# Minibinder design against Cytophagales DNA topoisomerase III

The target is DNA topoisomerase III from Cytophagales, possibly a single domain of it.

Target sequence: MAVEKTEKAPAADMVLTCPRCKQGQMLKGKTAFGCSRYREGCQFLVPFTIAGKTLTDKNIAQLLQKGKTTKLKGFVSHKTGNKFEAALTINPEGKVVIQFD

Starting binder sequence: DDDDDDDDDDVDKIVAYLEGFDDIEDVLMWLEFLVDVAKKTGEKKLIRKVIRKVMKKKFPDYEKEFKKLLKILDS

Computed backbone of the complex, before any changes:
Amino acid sequence: MAVEKTEKAPAADMVLTCPRCKQGQMLKGKTAFGCSRYREGCQFLVPFTIAGKTLTDKNIAQLLQKGKTTKLKGFVSHKTGNKFEAALTINPEGKVVIQFD
Amino acid sequence: DDDDDDDDDDVDKIVAYLEGFDDIEDVLMWLEFLVDVAKKTGEKKLIRKVIRKVMKKKFPDYEKEFKKLLKILDS
Repeated sequence: MAVEKTEKAPAADMVLTCPRCKQGQMLKGKTAFGCSRYREGCQFLVPFTIAGKTLTDKNIAQLLQKGKTTKLKGFVSHKTGNKFEAALTINPEGKVVIQFD
Repeated sequence: DDDDDDDDDDVDKIVAYLEGFDDIEDVLMWLEFLVDVAKKTGEKKLIRKVIRKVMKKKFPDYEKEFKKLLKILDS
């Protein structure tokens, strides 16, 4: 019996290591991922929606695994209402920020 | 209840981290996440204490928002 295995499995229970503390696992909540080691002081949290764009699980996995995403489409400027493209990164404070380039 | 001292240390650490947020939206987002985790792990007592303490210490004007989270936690 052949089992087809791909690396892009759309698993809802994907295990992602927290990039801030490197020891916790990212727990999926209703509106965000957050580090399992919040009791030990890790404040790392990734919301599903940033600047009007709902991130896919792939977007969030890339951010958590690599510390940045590729340039993503669909962000909305609250100043102008215009859509724009940007990468997401994690700043030194451990927050997800939009990188304008 | 006799084990509250151990939980209180964890509660105070989490509350101190949340006090670093100036924006109520960031705090509520974090607490909503913690409520979801507590419902999965069974750690509702810990998170209930965190929500109440943050509300009283930093955001007393947002009592309705925090009580909404408490209802979700206990639902």

All structures and binding effects here, however plausible, are computed rather than measured.

## 1. Positions 14 and 37

Predicted affinity with arginine in place of the binder's Ile14 and asparagine in place of its Val37 turns out lower. In the parent (the best design so far), both residues pack against the target's Tyr38, with Ile14 also meeting Arg39 and Val37 meeting Leu27. The variant has no reliable pose. Polar groups probably suit this hydrophobic patch poorly, though either edit could be responsible.

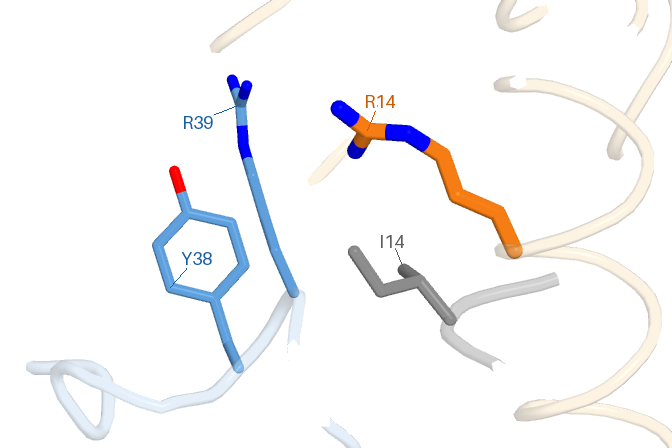
Arginine in place of Ile14 near the target's Tyr38 and Arg39, with the old side chain gray, the new one orange and target residues blue. These views use one predicted model apiece and draw its polar contacts as dashes; the text follows the consensus of the predictions, so the two can differ.

## 2. Position 32

With leucine in place of Glu32, affinity will probably stay put. The glutamate in helix 2 only grazes the target's Thr31, whereas leucine packs against it. Elsewhere, the binder's Tyr17 gains contact with the target's Glu40, and the binder's Phe33 loses the target's Gly29. These small shifts may cancel, and the parent stays.

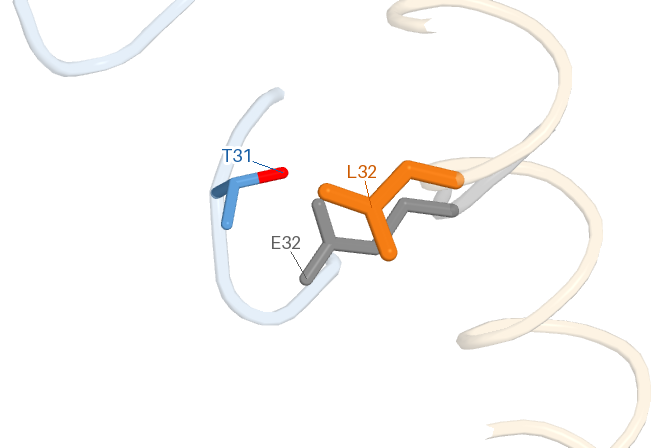
Leucine in place of Glu32, with the target's Thr31.

## 3. Positions 40 and 46

Next to the parent, the variant with histidine in place of Lys40 and isoleucine in place of Leu46 is predicted to bind worse. Lys40 hydrogen-bonds to the backbone of the target's Lys28, and Leu46, in helix 3, rests on the target's Arg39. Shorter reach or altered branching could disturb these contacts, but the variant's placement is too uncertain to tell.

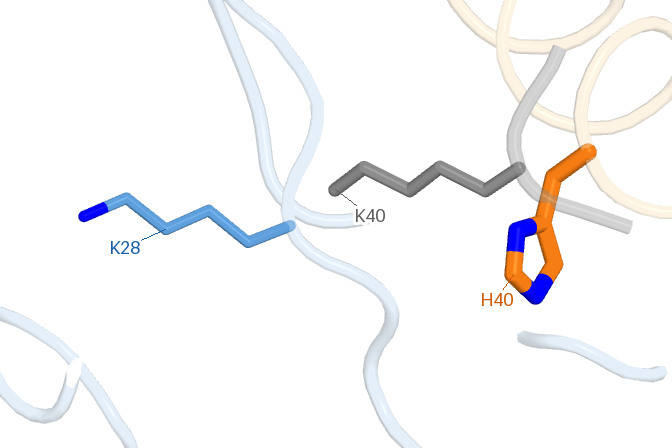
Histidine in place of Lys40, with the target's Lys28.

## 4. Position 33

For tyrosine in place of the binder's Phe33, modelled binding is lower. This helix 2 ring sits among the target's Leu27, Gly29, Phe33, Gly34 and Leu45. Tyrosine adds only a hydroxyl, yet no dependable pose emerges. The largely nonpolar site may offer neither room nor a hydrogen-bond partner at the ring's tip.

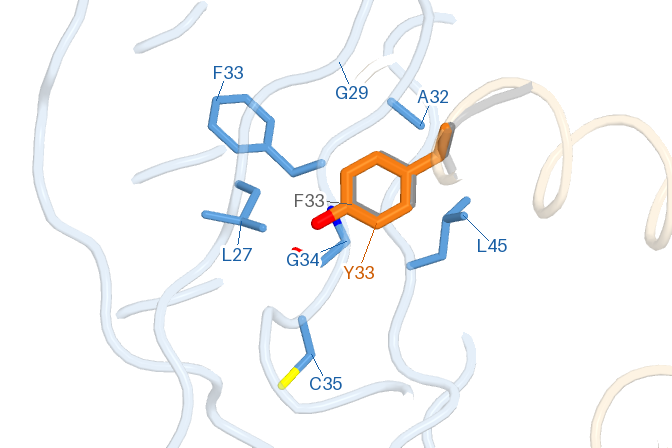
Tyrosine in place of Phe33, overlaid on the parent's pose, with target residues including Leu27, Phe33 and Leu45.

## 5. Positions 30 and 33

Computed affinity with histidine in place of Trp30 and tryptophan in place of Phe33 turns out higher. Trp33 trades the target's Gly29 for Ala32 and Tyr38, and hydrogen-bonds to the backbone of Leu27. His30 keeps the target's Leu45 but gives up Tyr38 and Gln43, including a backbone hydrogen bond. The binder's Asp36 also loses the target's Gly29.

Unlike tyrosine, tryptophan carries its hydrogen-bond donor within a broad ring system, which may suit this site. The smaller residue at 30 may also make room, so the credit cannot be divided. Both edits carry forward.

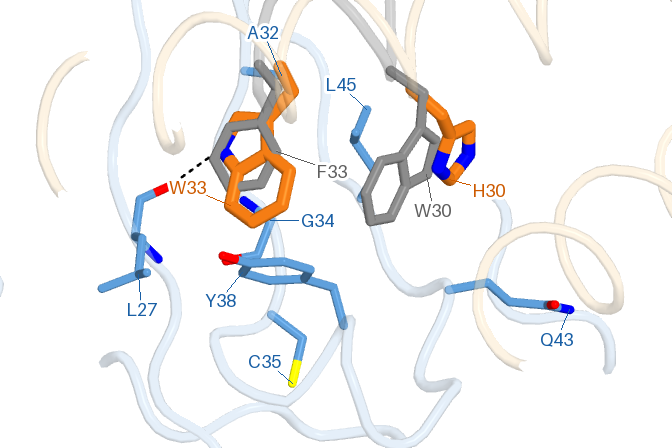
Tryptophan in place of Phe33 and histidine in place of Trp30, with target residues including Leu27, Tyr38, Gln43 and Leu45.

## 6. Positions 3, 17, 21 and 41

With glutamate in place of Asp3, methionine in place of both Tyr17 and Phe21, and arginine in place of Thr41, affinity will probably increase. Met17, in helix 1, keeps the tyrosine's packing on the target's Gly41, Cys42 and Gln43 but loses Tyr38. Arg41 brushes the target's Leu27 and Ser36 as well as Tyr38, which threonine already grazed. Position 21 still only skims the target's Gln43, and position 3 makes no lasting contact.

Flexible methionine may follow the target's loop more easily than a ring, but the contacts give no clear explanation. All four edits enter the parent.

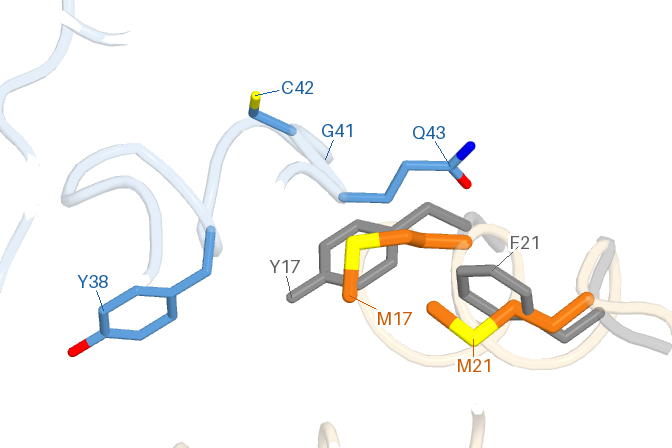
Methionine in place of Tyr17 and Phe21, with the target's Tyr38, Gly41, Cys42 and Gln43.

## 7. Positions 7 and 71

Next to the parent, the variant with serine in place of Asp7 and arginine in place of Lys71 is expected to bind about equally well. Serine loses a salt bridge to the target's Arg39, while position 71, in helix 4, stays off the interface. That bridge appears dispensable, perhaps because other acidic binder residues lie nearby. Neither edit is kept.

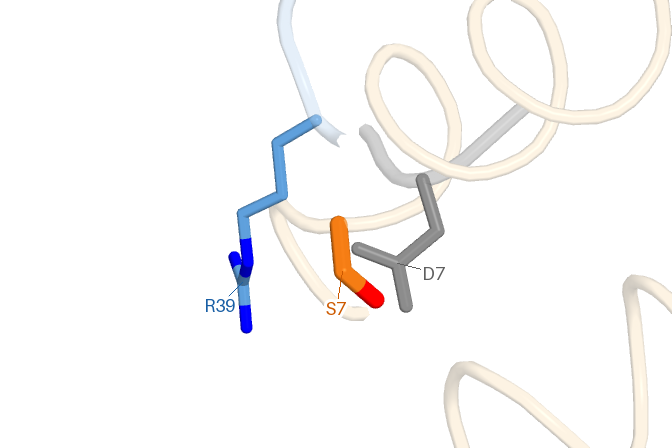
Serine in place of Asp7, with the target's Arg39.

## 8. Positions 13 and 30

For asparagine in place of Lys13 and tyrosine in place of His30, predicted binding is higher. Lys13 lies against the target's Glu40, whereas Asn13 hydrogen-bonds to the backbone of Arg39. Tyr30 retains the histidine's packing, which in this parent covers the target's Gln43 and Leu45, and adds a hydrogen bond to the backbone of Cys42. Both edits plausibly help by satisfying backbone groups along the same stretch of target, and they carry forward together.

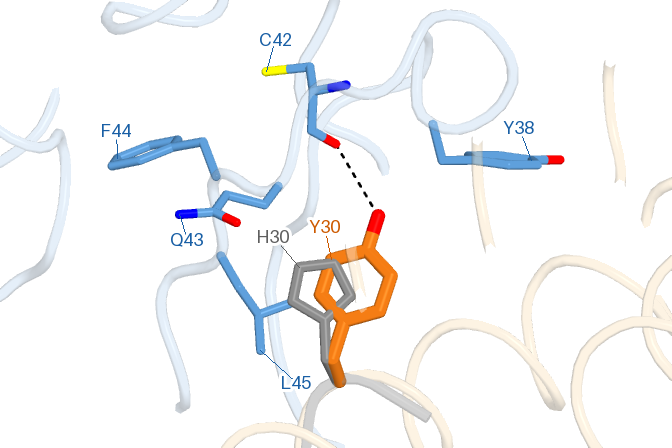
Tyrosine in place of His30, with target residues including Cys42, Gln43 and Leu45.

## 9. Position 14

Modelled affinity with aspartate in place of Ile14 turns out far lower. Packing on the target's Tyr38 and Arg39 is lost, and the binder adopts a different pose in which Asp14 forms a salt bridge with the target's Lys95. Together with the earlier arginine variant, this suggests that position 14 needs nonpolar bulk and tolerates neither charge.

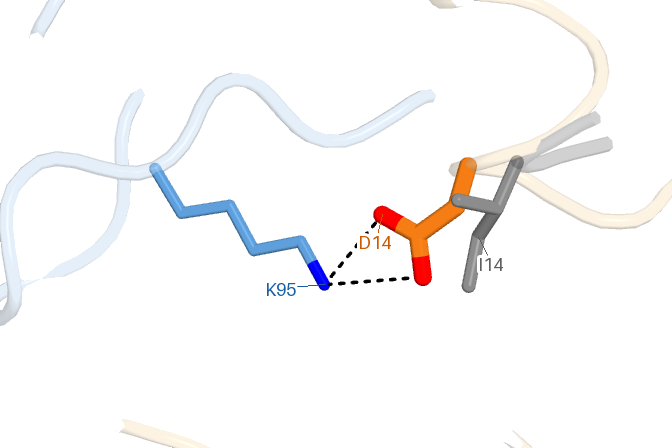
Aspartate in place of Ile14, with the parent overlaid on the variant's pose and the target's Lys95 drawn.

## 10. Positions 14, 17, 33 and 43

With methionine in place of Ile14, tyrosine in place of Met17, serine in place of Trp33 and glutamine in place of Glu43, affinity will probably fall sharply. All four are interface positions, and the variant cannot be placed with confidence. Serine cannot fill the space the tryptophan occupies. Glutamine lacks the charge with which Glu43 pairs with the target's Arg39 while hydrogen-bonding to Tyr38. Either loss could matter, as could the helix 1 edits.

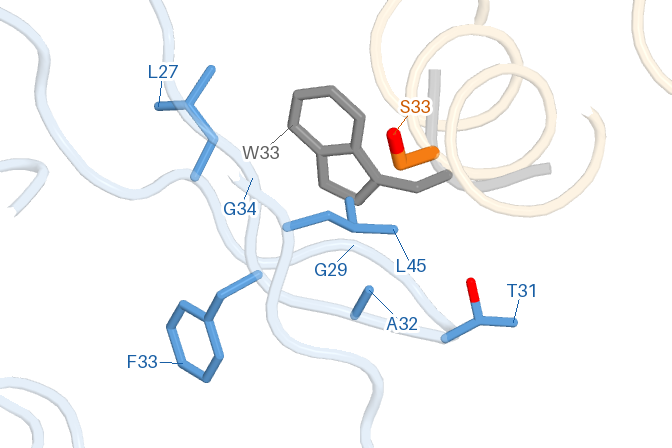
Serine in place of Trp33, overlaid on the parent's pose, with target residues including Leu27, Phe33 and Leu45.

## 11. Position 46

Next to the parent, the variant with valine in place of Leu46 is predicted to bind worse. Leucine packs on the target's Arg39, while the shorter valine makes no stable contact. The earlier variant carrying isoleucine here also fared worse, so leucine's shape, branching farther from the backbone, may be what reaches the arginine.

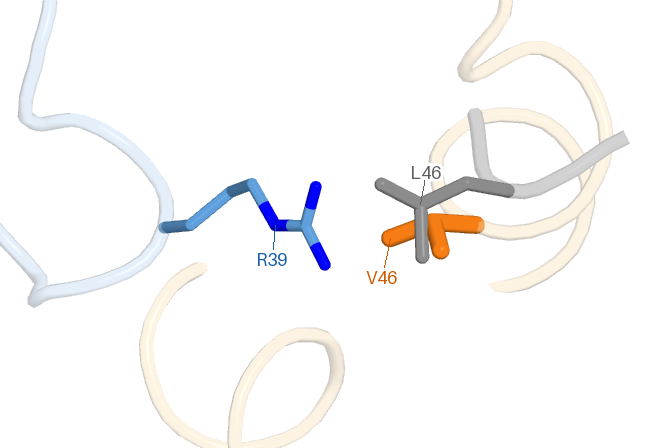
Valine in place of Leu46, with the target's Arg39.

## 12. Position 32

For alanine in place of Glu32, computed binding is roughly steady. In this parent the glutamate packs on the target's Thr31, which alanine hardly reaches. Since leucine also made little difference, this contact seems to contribute little. Glu32 stays.

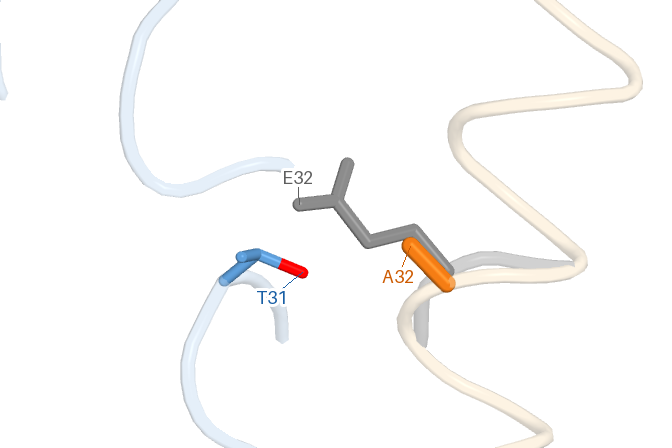
Alanine in place of Glu32, with the target's Thr31.

## 13. Positions 13 and 33

Predicted affinity with glutamine in place of Asn13 and leucine in place of Trp33 turns out much lower. No trustworthy pose results. Leucine is hydrophobic but has neither the flat surface of tryptophan nor its donor for the backbone of the target's Leu27. Glutamine's extra carbon could also misalign the hydrogen bond to the target's Arg39 backbone, and the two effects cannot be separated.

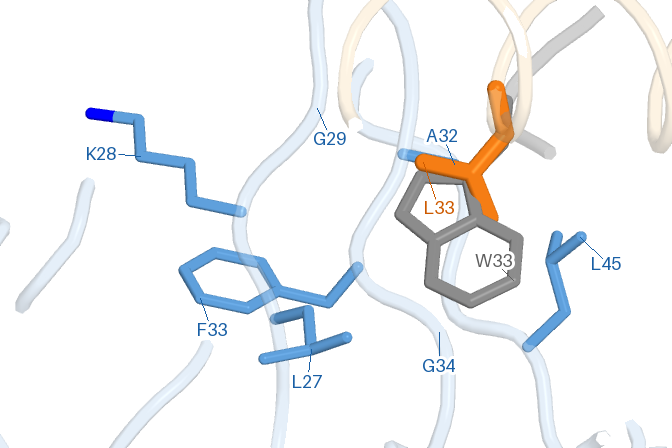
Leucine in place of Trp33, with target residues including Leu27, Phe33 and Leu45.

## 14. Positions 40 and 67

With glutamate in place of Lys40 and arginine in place of Lys67, affinity will probably stay about the same. In this parent, Lys40 only brushes the target's Lys28 and Gly29, and glutamate loses even that. Position 67, in helix 4, has no persistent contact either way. Tolerance of a charge reversal suggests that position 40 matters little at this stage. The parent is unchanged.

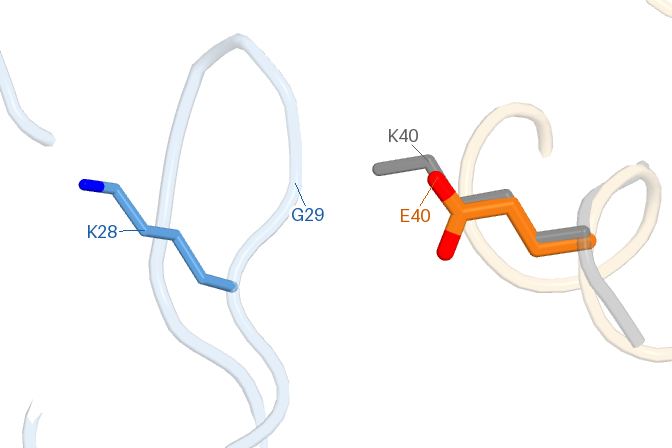
Glutamate in place of Lys40, with the target's Lys28 and Gly29.

## 15. Position 1

Next to the parent, the variant with serine in place of Asp1 is predicted to bind better. Neither residue holds a contact with the target, so the interface does not explain the gain. Removing a charge from the very acidic N-terminus could act indirectly, but that is speculation. Ser1 carries forward.

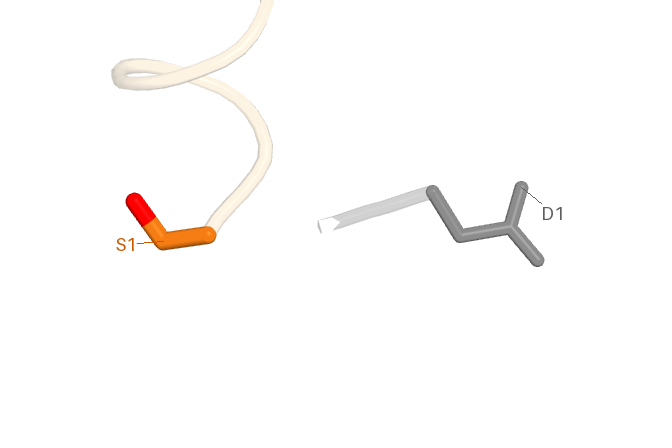
Serine in place of Asp1, with the parent overlaid on the variant's pose and no target residue close enough to draw.

## 16. Positions 17, 26, 33 and 40

For leucine in place of Met17, tryptophan in place of Asp26, arginine in place of Trp33 and glutamine in place of Lys40, modelled binding is far lower. The variant has no credible placement. Arginine would bring a charge into the nonpolar site around the target's Phe33 and Leu45, and Trp26 cannot keep the salt bridge to the target's Lys95. Both are plausible causes, though no edit is isolated.

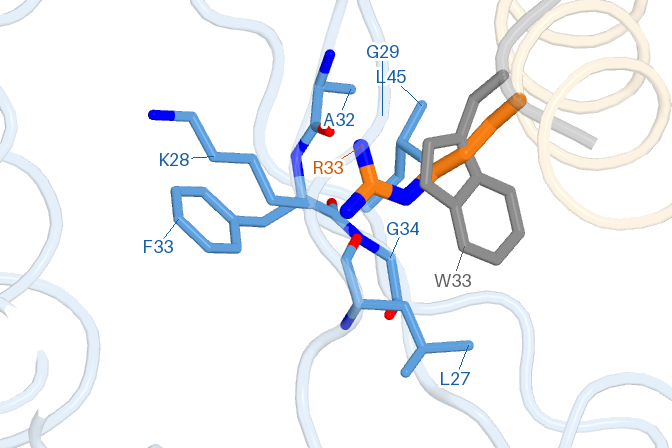
Arginine in place of Trp33, overlaid on the parent's pose, with target residues including Leu27, Phe33 and Leu45.

## 17. Position 36

Computed affinity with serine in place of Asp36 turns out far lower. Serine keeps both the packing on the target's Lys30 and the hydrogen bond to its backbone, and adds Gly29. Elsewhere, the binder's Asp7, Met17 and Glu32 lose the target's Arg39, Cys42 and Thr31, respectively, while Met17 gains a backbone hydrogen bond to Gln43.

These shifts hardly explain so large a drop. Aspartate's negative charge may matter beside the target's lysine-bearing loop, even without a salt bridge.

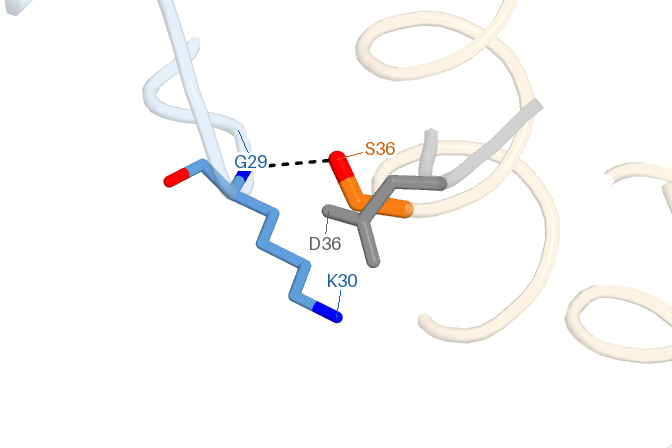
Serine in place of Asp36, with the target's Gly29 and Lys30.

## 18. Positions 13 and 23

With arginine in place of Asn13 and serine in place of Asp23, affinity will probably decrease. The binder changes pose, and the hydrogen bond to the target's Arg39 backbone is lost. Arg13 instead packs on the target's Gly34, Tyr38 and Leu45, which Trp33 covers in the parent, and hydrogen-bonds to the backbone of Cys35. Loop position 23 remains off the interface. The new contacts apparently do not repay the rearrangement.

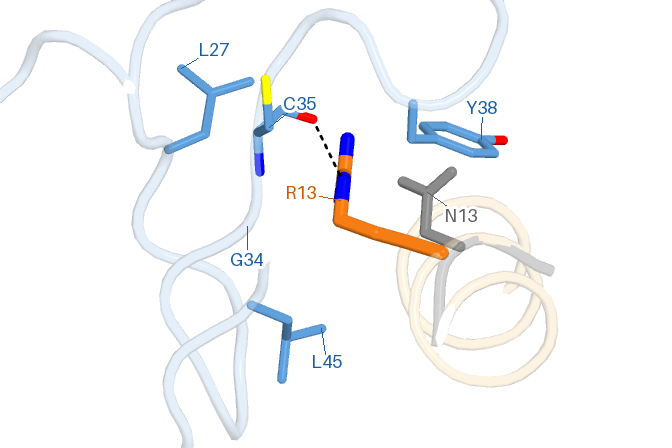
Arginine in place of Asn13, with the parent overlaid on the variant's pose and target residues including Cys35, Tyr38 and Leu45.

## 19. Positions 4 and 13

Next to the parent, the variant with glycine in place of Asp4 and arginine in place of Asn13 is expected to bind worse. Position 4 has no lasting contact before or after. The pose again shifts, and Arg13 makes the same contacts as in the previous variant. The repeat with a different accompanying edit points to arginine as the likely cause.

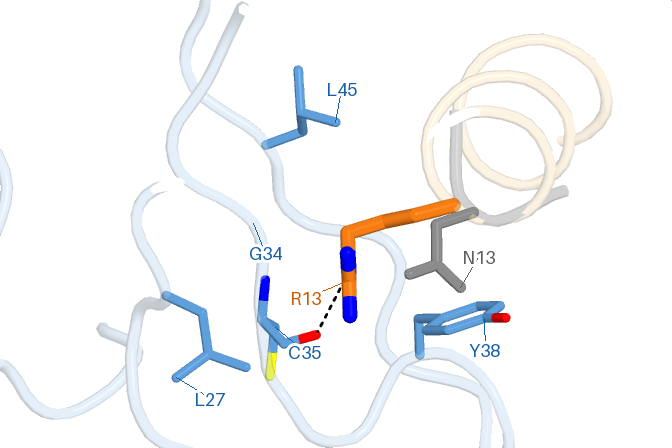
Arginine in place of Asn13, with the parent overlaid on this variant's pose and target residues including Gly34, Cys35 and Tyr38.

## The best design

The best design is variant 15, with a confidently modelled interface and predicted binding far better than the start. It carries Ser1, Glu3, Asn13, Met17, Met21, Tyr30, Trp33 and Arg41.

Final sequence: SDEDDDDDDDVDNIVAMLEGMDDIEDVLMYLEWLVDVAKKRGEKKLIRKVIRKVMKKKFPDYEKEFKKLLKILDS

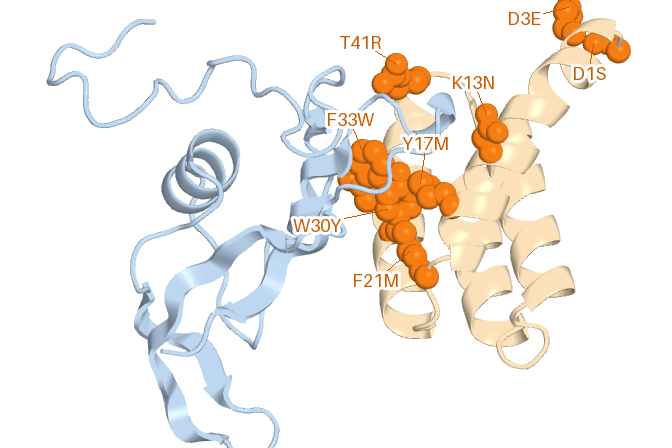
The final complex, with the target pale blue, the binder pale orange and side chains that differ from the start as orange spheres.

## What this target wants

The predictions favor a hydrophobic core around the target's Tyr38 and Leu45. The binder's Trp33 sits at its center and hydrogen-bonds to the backbone of the target's Leu27. The binder's Ile14, Leu34 and Val37 cover Tyr38, while its Met29 lies on Leu45 and Pro47.

Along the target's loop, the favored binder residues are asparagine at 13 and tyrosine at 30 for backbone hydrogen bonds, methionine at 17 for packing, and leucine at 46 to reach Arg39. Each of the first three arrived with other edits, so their individual worth is uncertain.

Acidic binder residues complement the target's basic ones: Asp36 by Lys30, Asp26 by Lys95, and Asp7, Asp10 and Glu43 by Arg39. The evidence is strongest for Asp36, whereas Asp7 looks replaceable, as do positions 32, 40, 67 and 71.

The predictions disfavor charge at 14, arginine at 13, serine at 36, valine at 46 and tyrosine at 33. Every variant with a nonaromatic residue at 33 also fares far worse, though always alongside other edits.